# Editing a helical minibinder against a Nostoc WD40 protein

A tryptophan in a short helix near the N terminus is the landmark of this site, whose strands are rich in leucine, alanine and serine. The target is a WD40 repeat domain-containing protein from an unclassified Nostoc, possibly just one domain of it.

Target sequence: MWDSIESLAISPDGKILICGNYDGTIKLWSLEQGKLLHTWRDGSSSVLGLALSRDGKTLASSNEDSTIHIWQFK

Starting 76-residue minibinder: SLKELEEEFKKLKKEIVKKIKESQKDYIKELEEIKKGKKDVEEIIKKRQKKMKKIIIIVKYAQDVLKLINEFKKSQ

Computed backbone of the complex, before any changes:
Amino acid sequence: MWDSIESLAISPDGKILICGNYDGTIKLWSLEQGKLLHTWRDGSSSVLGLALSRDGKTLASSNEDSTIHIWQFK
Amino acid sequence: SLKELEEEFKKLKKEIVKKIKESQKDYIKELEEIKKGKKDVEEIIKKRQKKMKKIIIIVKYAQDVLKLINEFKKSQ
């Protein structure tokens, strides 16, 4: 679960840790509960950078293959 | 001992949040400039990855502490 972390972001309220992984997945972790909340596939290459907007609704990922992905949340 | 592990985890959470927020301030701005075509994606990724390595070590240590807490609770 945790052994492939390559990048990190944090939610505006400091409660959700967002982990970009070597295998191309992004995982959301609750710091309050100490639990994995959600996992999805960003792509096939390592997620080397993450940034979350101030309102917490837009996540940008940067990848080992030099692509950028934009994710929208509600 | 469980109490000590829980206090260590709480301390680690505060440190992790602080360090990530400091790192994110500059990265968000740089990503906005990439969207405008003003900066090189690869250069920014490399710079942020270097800063992030130290924070990731702390996160991995926090995961180990949480694992020990959970093992303590199971052995009760």
């Amino acid at each position: 679960m945790w052994d492939s972390i390559e990048s990190l972001a944090i939610s505006p309220d400091g409660k959700i840790l967002i982990c970009g992984n070597y295998d191309g997945t992004i995982k959301l972790w609750s710091l309050e509960q100490g639990k994995l909340l959600h996992t999805w596939r960003d792509g096939s290459s390592s997620v080397l950078g993450l940034a979350l907007s101030r309102d917490g609704k837009t996540l940008a990922s940067s990848n080992e293959d030099s692509t950028i992905h934009i994710w929208q949340f509600k | 001992s469980l109490k000590e592990l829980e206090e260590e985890f709480k301390k680690l959470k505060k440190e992790i949040v602080k360090k990530i927020k400091e790192s994110q301030k500059d990265y968000i701005k740089e990503l906005e400039e990439i969207k405008k075509g003003k900066k090189d994606v690869e250069e920014i990724i490399k710079k942020r990855q270097k800063k992030m390595k130290k924070i990731i070590i702390i996160v991995k240590y926090a995961q180990d502490v949480l694992k020990l807490i959970n093992e303590f609770k199971k052995s009760q």

Structures and outcomes here are all computed: a predicted interface score, not an experiment, decides each verdict. Each step edits the best design so far, the incumbent, and is compared with it. Residues belong to the binder unless marked as the target's.

## Helix 1 and the strand around target A51

Step 1 makes Y27F and I28F, and the design ranks far better. The start has no reliable placement on the target, but now F27 lies against target G49, L50, A51, A60, S61 and S62, while F28 covers target A51, L52, S53 and A60. These mostly small residues plausibly leave room for flat, nonpolar rings. Both edits carry forward and share the credit.

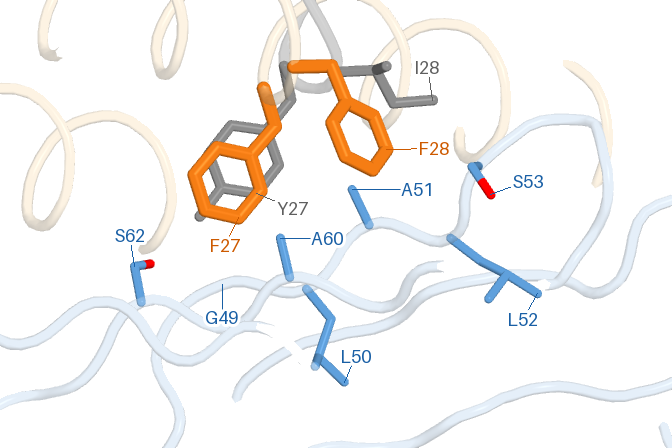
Y27F and I28F beside target G49 to S53, A60 and S62, with old side chains gray, new ones orange and target residues blue. In every panel, a dashed line is a polar contact in that particular model; only those that persist from model to model count as bonds in the text.

Step 2, K25D with K67A, is expected to hurt. D25 gains a salt bridge to target R54, but K13 loses its bridge to target E32 and its packing on target L31 and E32. Position 67 makes no lasting contact either way. The new charge pair may not repay those losses, and the incumbent stays.

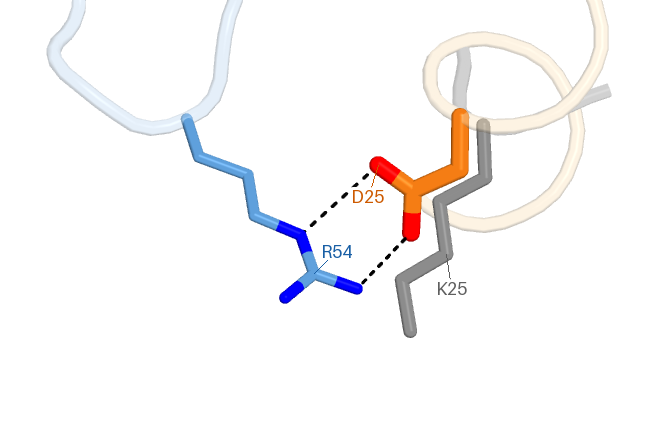
K25D beside target R54.

## Helix 2 and the loop near target N63

Step 3 combines I45N and Q63M and is superior by the score. I45 packed against target L48, S62, N63 and S66; N45 keeps the leucine contact and hydrogen-bonds to target S62 and the backbone of target N63. An amide seems suited to this polar edge. M63 retains target W2 and reaches target G34, giving up packing and a hydrogen bond with target W29. K13's salt bridge disappears here too, so that loss alone need not be costly. Both edits join the incumbent.

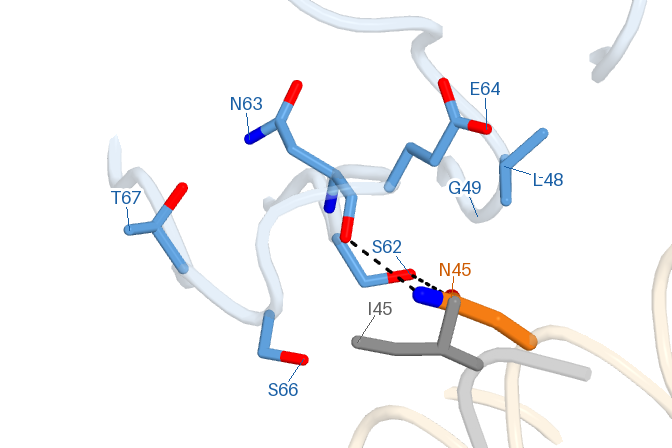
I45N among target L48, S62, N63 and S66.

## The rim at target L31 and E32

Step 4 introduces F9K and Q49K, which rank worse and are dropped. F9 only grazed target L31, whereas K9 forms a salt bridge with target E32, as does K13. However, K49 gives up glutamine's packing on target L48 for a faint touch on target E6. Exposed salt bridges compete with water and may be worth less than that packing.

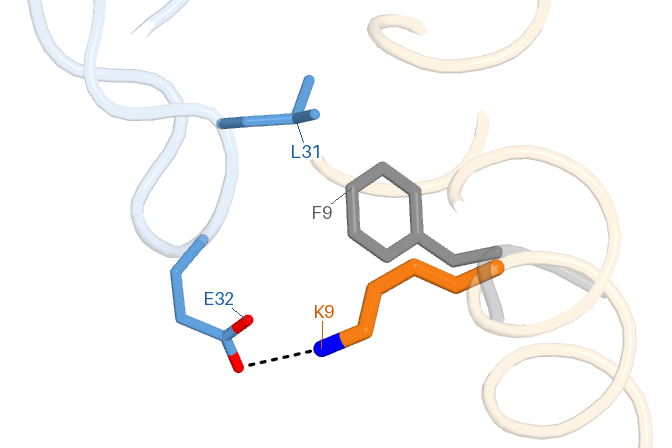
F9K beside target L31 and E32.

In step 5, K13R and K29R rank about level with the incumbent, which stays. K13 brushed target G14 and E32; R13 hydrogen-bonds to the backbone of target G14 and rests on target L31. Position 29 remains off the interface, and M63 loses target G34. The extra contacts bring no evident net benefit.

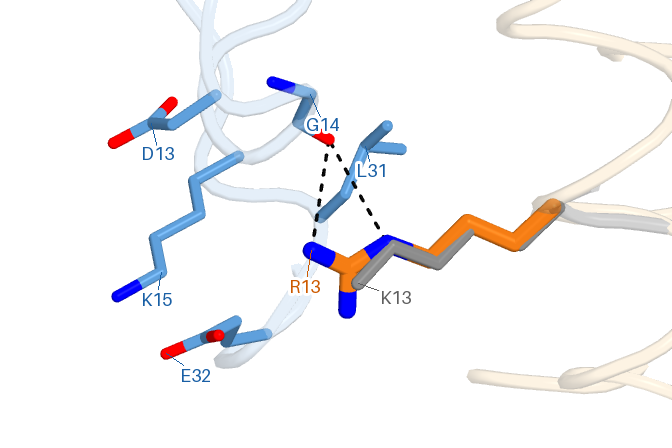
K13R with target D13, G14, K15, L31 and E32.

Step 6 pairs K13R with S23L and is inferior by the score. R13 repeats its new contacts, while neither serine nor leucine at 23 steadily touches the target. Comparison with step 5 points to S23L, perhaps acting indirectly, since F27 loses target L50. The contacts offer no firm explanation, and neither edit is kept.

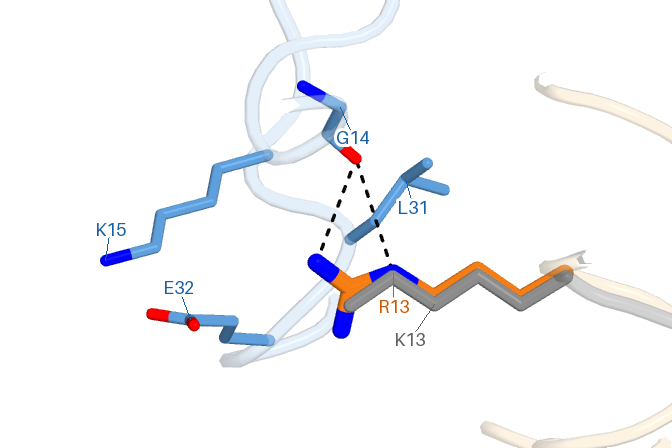
K13R near target G14, K15, L31 and E32.

## The strand faces from target I68 to L8

Step 7, L31Q with E42I, is predicted to be severely damaging. Binder L31 packed against target I68, which Q31 scarcely reaches, and position 42 loses a faint contact with target S66. F27 and F28 also shed contacts. A polar amide probably weakens this nonpolar patch, though E42I may contribute. The pair is discarded.

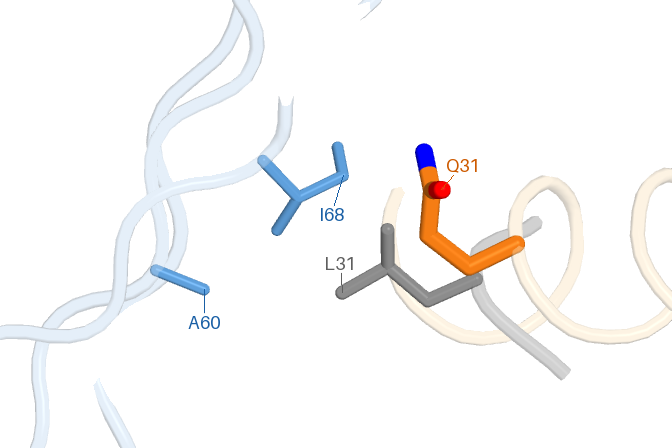
Binder edit L31Q beside target A60 and I68.

Step 8 tries I20L and K51R, which are predicted to be tolerated but do not displace the incumbent. Leucine covers target L8, A9 and I10 as isoleucine did, and position 51 stays out of contact. K21 loses target I10 and I55 loses target L8, at no apparent cost.

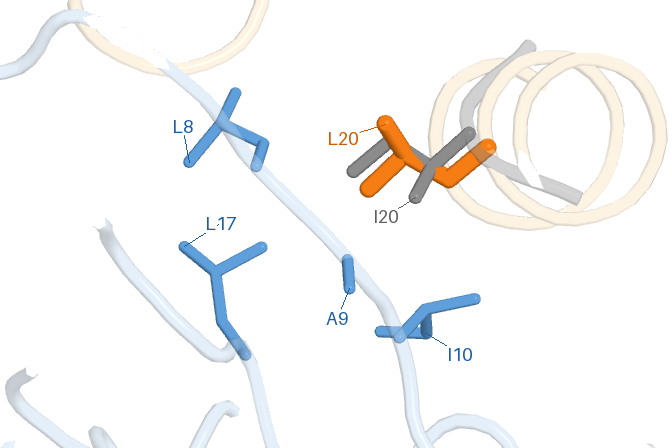
I20L against target L8, A9, I10 and L17.

Combining K13R and I20L in step 9 leaves the ranking about the same and the incumbent in place. L20 preserves the packing on target L8, A9 and I10. R13 only skims target G14, L31 and E32, suggesting that its earlier hydrogen bond is not robust.

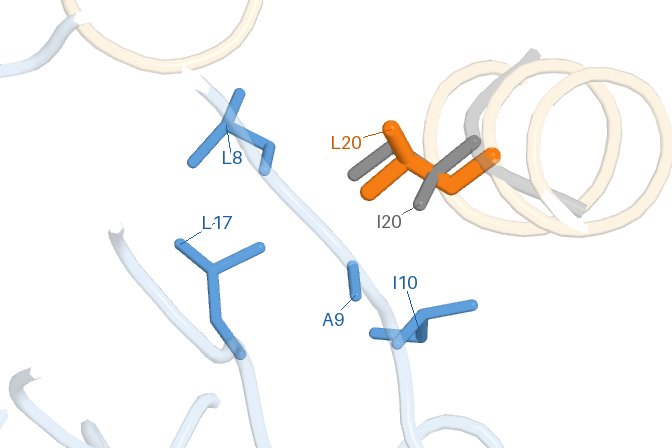
I20L alongside target L8 to I10 and L17.

Step 10 makes I20M and F27H, ranks far worse and is set aside. M20 keeps isoleucine's partners. H27 hydrogen-bonds to the backbone of target L50 but packs only on target A51, surrendering most of phenylalanine's footprint. The smaller, more polar ring is the likelier cause, although V17 and K21, near M20, also lose packing on target I10.

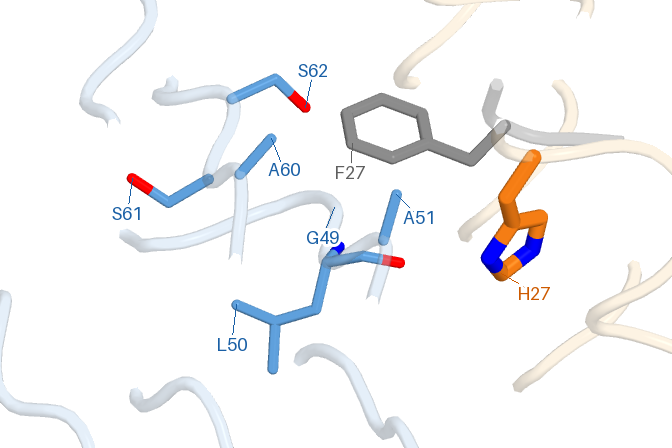
F27H among target G49 to A51 and A60 to S62.

F27Y and I55N, in step 11, are expected to hurt greatly and are not retained. Y27 keeps much of the ring packing and adds hydrogen bonds to target S62, while N55 hardly reaches target L8, where isoleucine packed. Burying a hydroxyl may cost more than its bonds return, which would fit the starting design's Y27, but the polar N55 could share the blame.

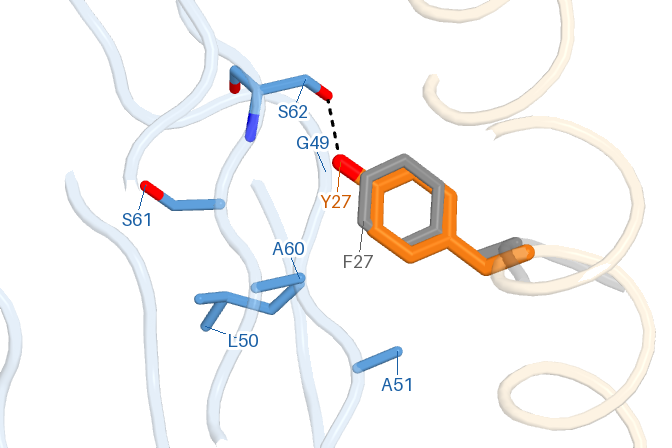
F27Y among target G49 to A51 and A60 to S62.

Step 12 brings R48M and I56L, a pair predicted to be neutral, so the incumbent holds. Arginine's light contacts with target L48, G49 and L50 become methionine packing on target G49. L56 meets target I5, E6 and L8 just as I56 did, so the exact branching seems unimportant here.

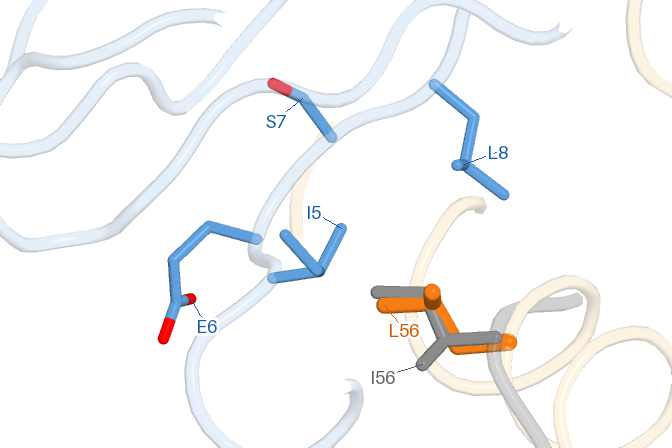
I56L beside target I5, E6, S7 and L8.

With F28M and L66A, step 13 is far inferior by the score. F28 spanned target A51, L52 and S53, but M28 holds only the alanine. L66 packed on target L31 and G34, which A66 merely brushes. Both edits shrink nonpolar coverage, so either could explain the fall, and a restored salt bridge from K13 to target E32 does not rescue them.

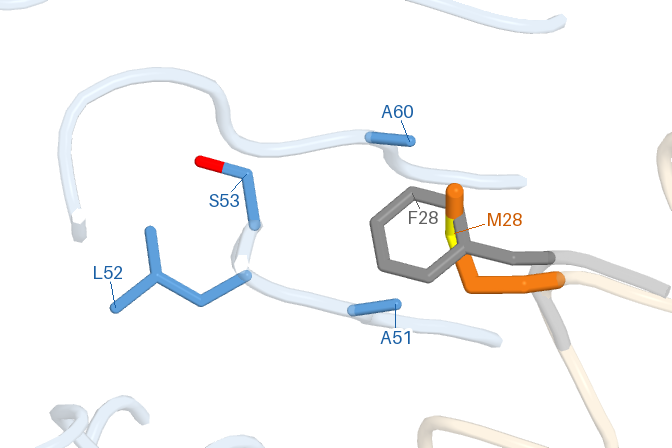
F28M beside target A51, L52, S53 and A60.

## Around target L8, P12 and G49

Step 14, I20L with V59A, ranks about even, leaving the incumbent unchanged. L20 again covers target L8, A9 and I10, while A59 trades valine's packing on target L8 for glancing contact with target L8 and L17. Several binder side chains surround target L8, which may make this one dispensable.

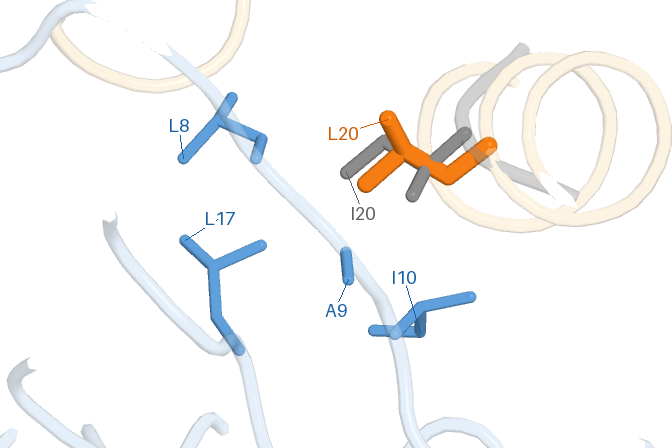
I20L facing target L8, A9, I10 and L17.

Step 15 introduces I20W and K21D, which are predicted to be highly damaging and are dropped. W20 keeps the old contacts and extends to target A51. D21 loses lysine's packing on target I10 and P12 and its hydrogen bond to that proline's backbone. V17 and Q24 lose packing too. The short aspartate, crowding by tryptophan, or both could be responsible.

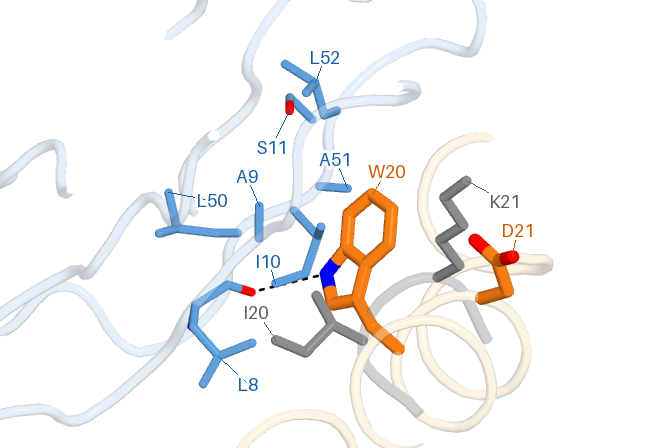
I20W and K21D near target L8 to S11 and L50 to L52.

In step 16, R48M and I55P are roughly equal to the incumbent by the score and are not adopted. M48 again settles on target G49, while P55 keeps little of isoleucine's contact with target L8. Proline usually strains a helix, and the contacts do not explain this tolerance. It does hint that F27Y mattered more than I55N in step 11.

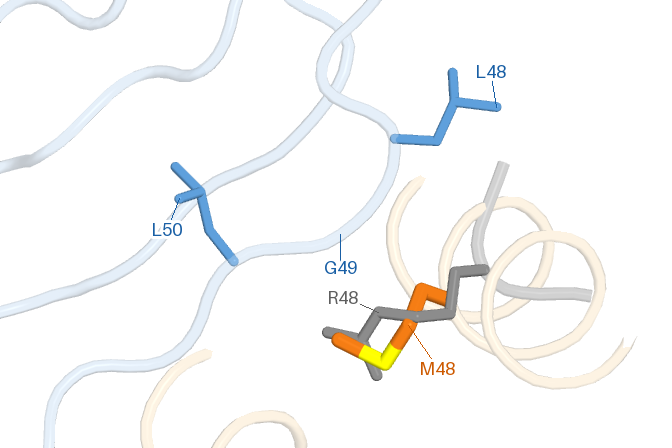
R48M beside target L48, G49 and L50.

Step 17 joins R48M with V59A and is expected to neither help nor hurt. M48 gains packing on target G49 as positions 55 and 59 ease away from target L8. The result agrees with the earlier pairings of both edits, and the incumbent stands.

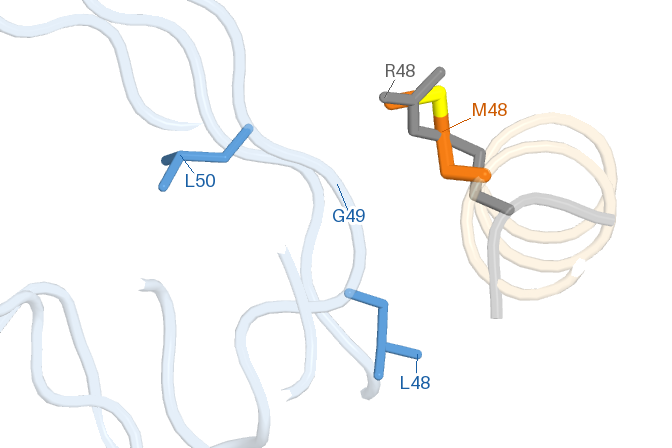
R48M alongside target L48 to L50.

Step 18, I20L with K67A, is predicted to be tolerated, without replacing the incumbent. L20 holds target L8 and I10 but not target A9, and position 67 still has no steady partner. Since K67A appears harmless here, K25D becomes the likelier culprit in step 2, despite its salt bridge.

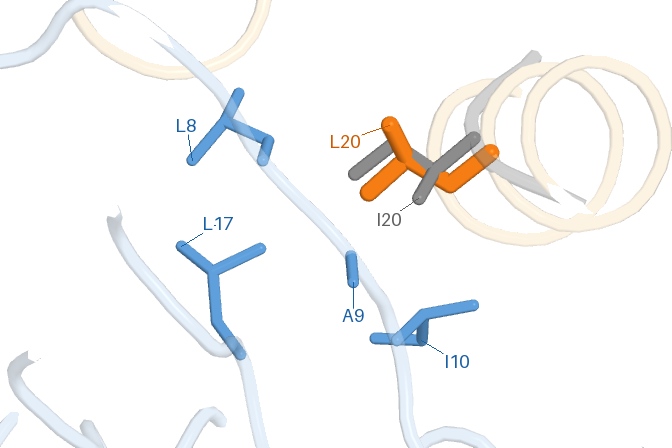
I20L next to target L8, A9, I10 and L17.

## The whole interface

The best design is the incumbent from step 3, carrying Y27F, I28F, I45N and Q63M. It ranks far better than the start, and its interface is confidently predicted.

Final sequence: SLKELEEEFKKLKKEIVKKIKESQKDFFKELEEIKKGKKDVEEINKKRQKKMKKIIIIVKYAMDVLKLINEFKKSQ

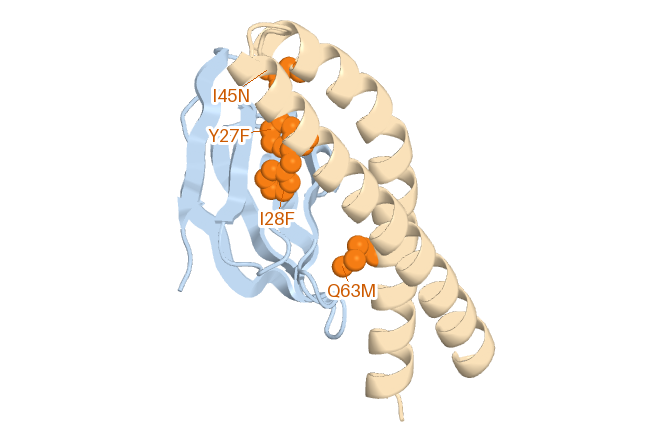
The final complex, with the target pale blue, the binder pale orange and side chains that differ from the start as orange spheres.

On helix 1, the predictions favor phenylalanines at 27 and 28 over the patch around target A51, leucine at 31 against target I68, and isoleucine or leucine at 20 along target L8 to I10. K21 and Q24 add hydrogen bonds to the target backbone.

On helix 2, they favor asparagine at 45, by target S62 and N63, together with methionine at 63 on target W2. Q49 covers target L48, M52 and an aliphatic residue at 56 cover target L8, and L66 meets target L31. Positions 13, 48 and 59 appear more forgiving.

Because the edits came in pairs, these preferences are inferences. The predictions argue against polar rings at 27, a polar residue at 31, reduced coverage at 28 and 66, and a bulky residue at 20 combined with an acidic one at 21. Above all, they disfavor giving up nonpolar packing to gain a salt bridge at the rim.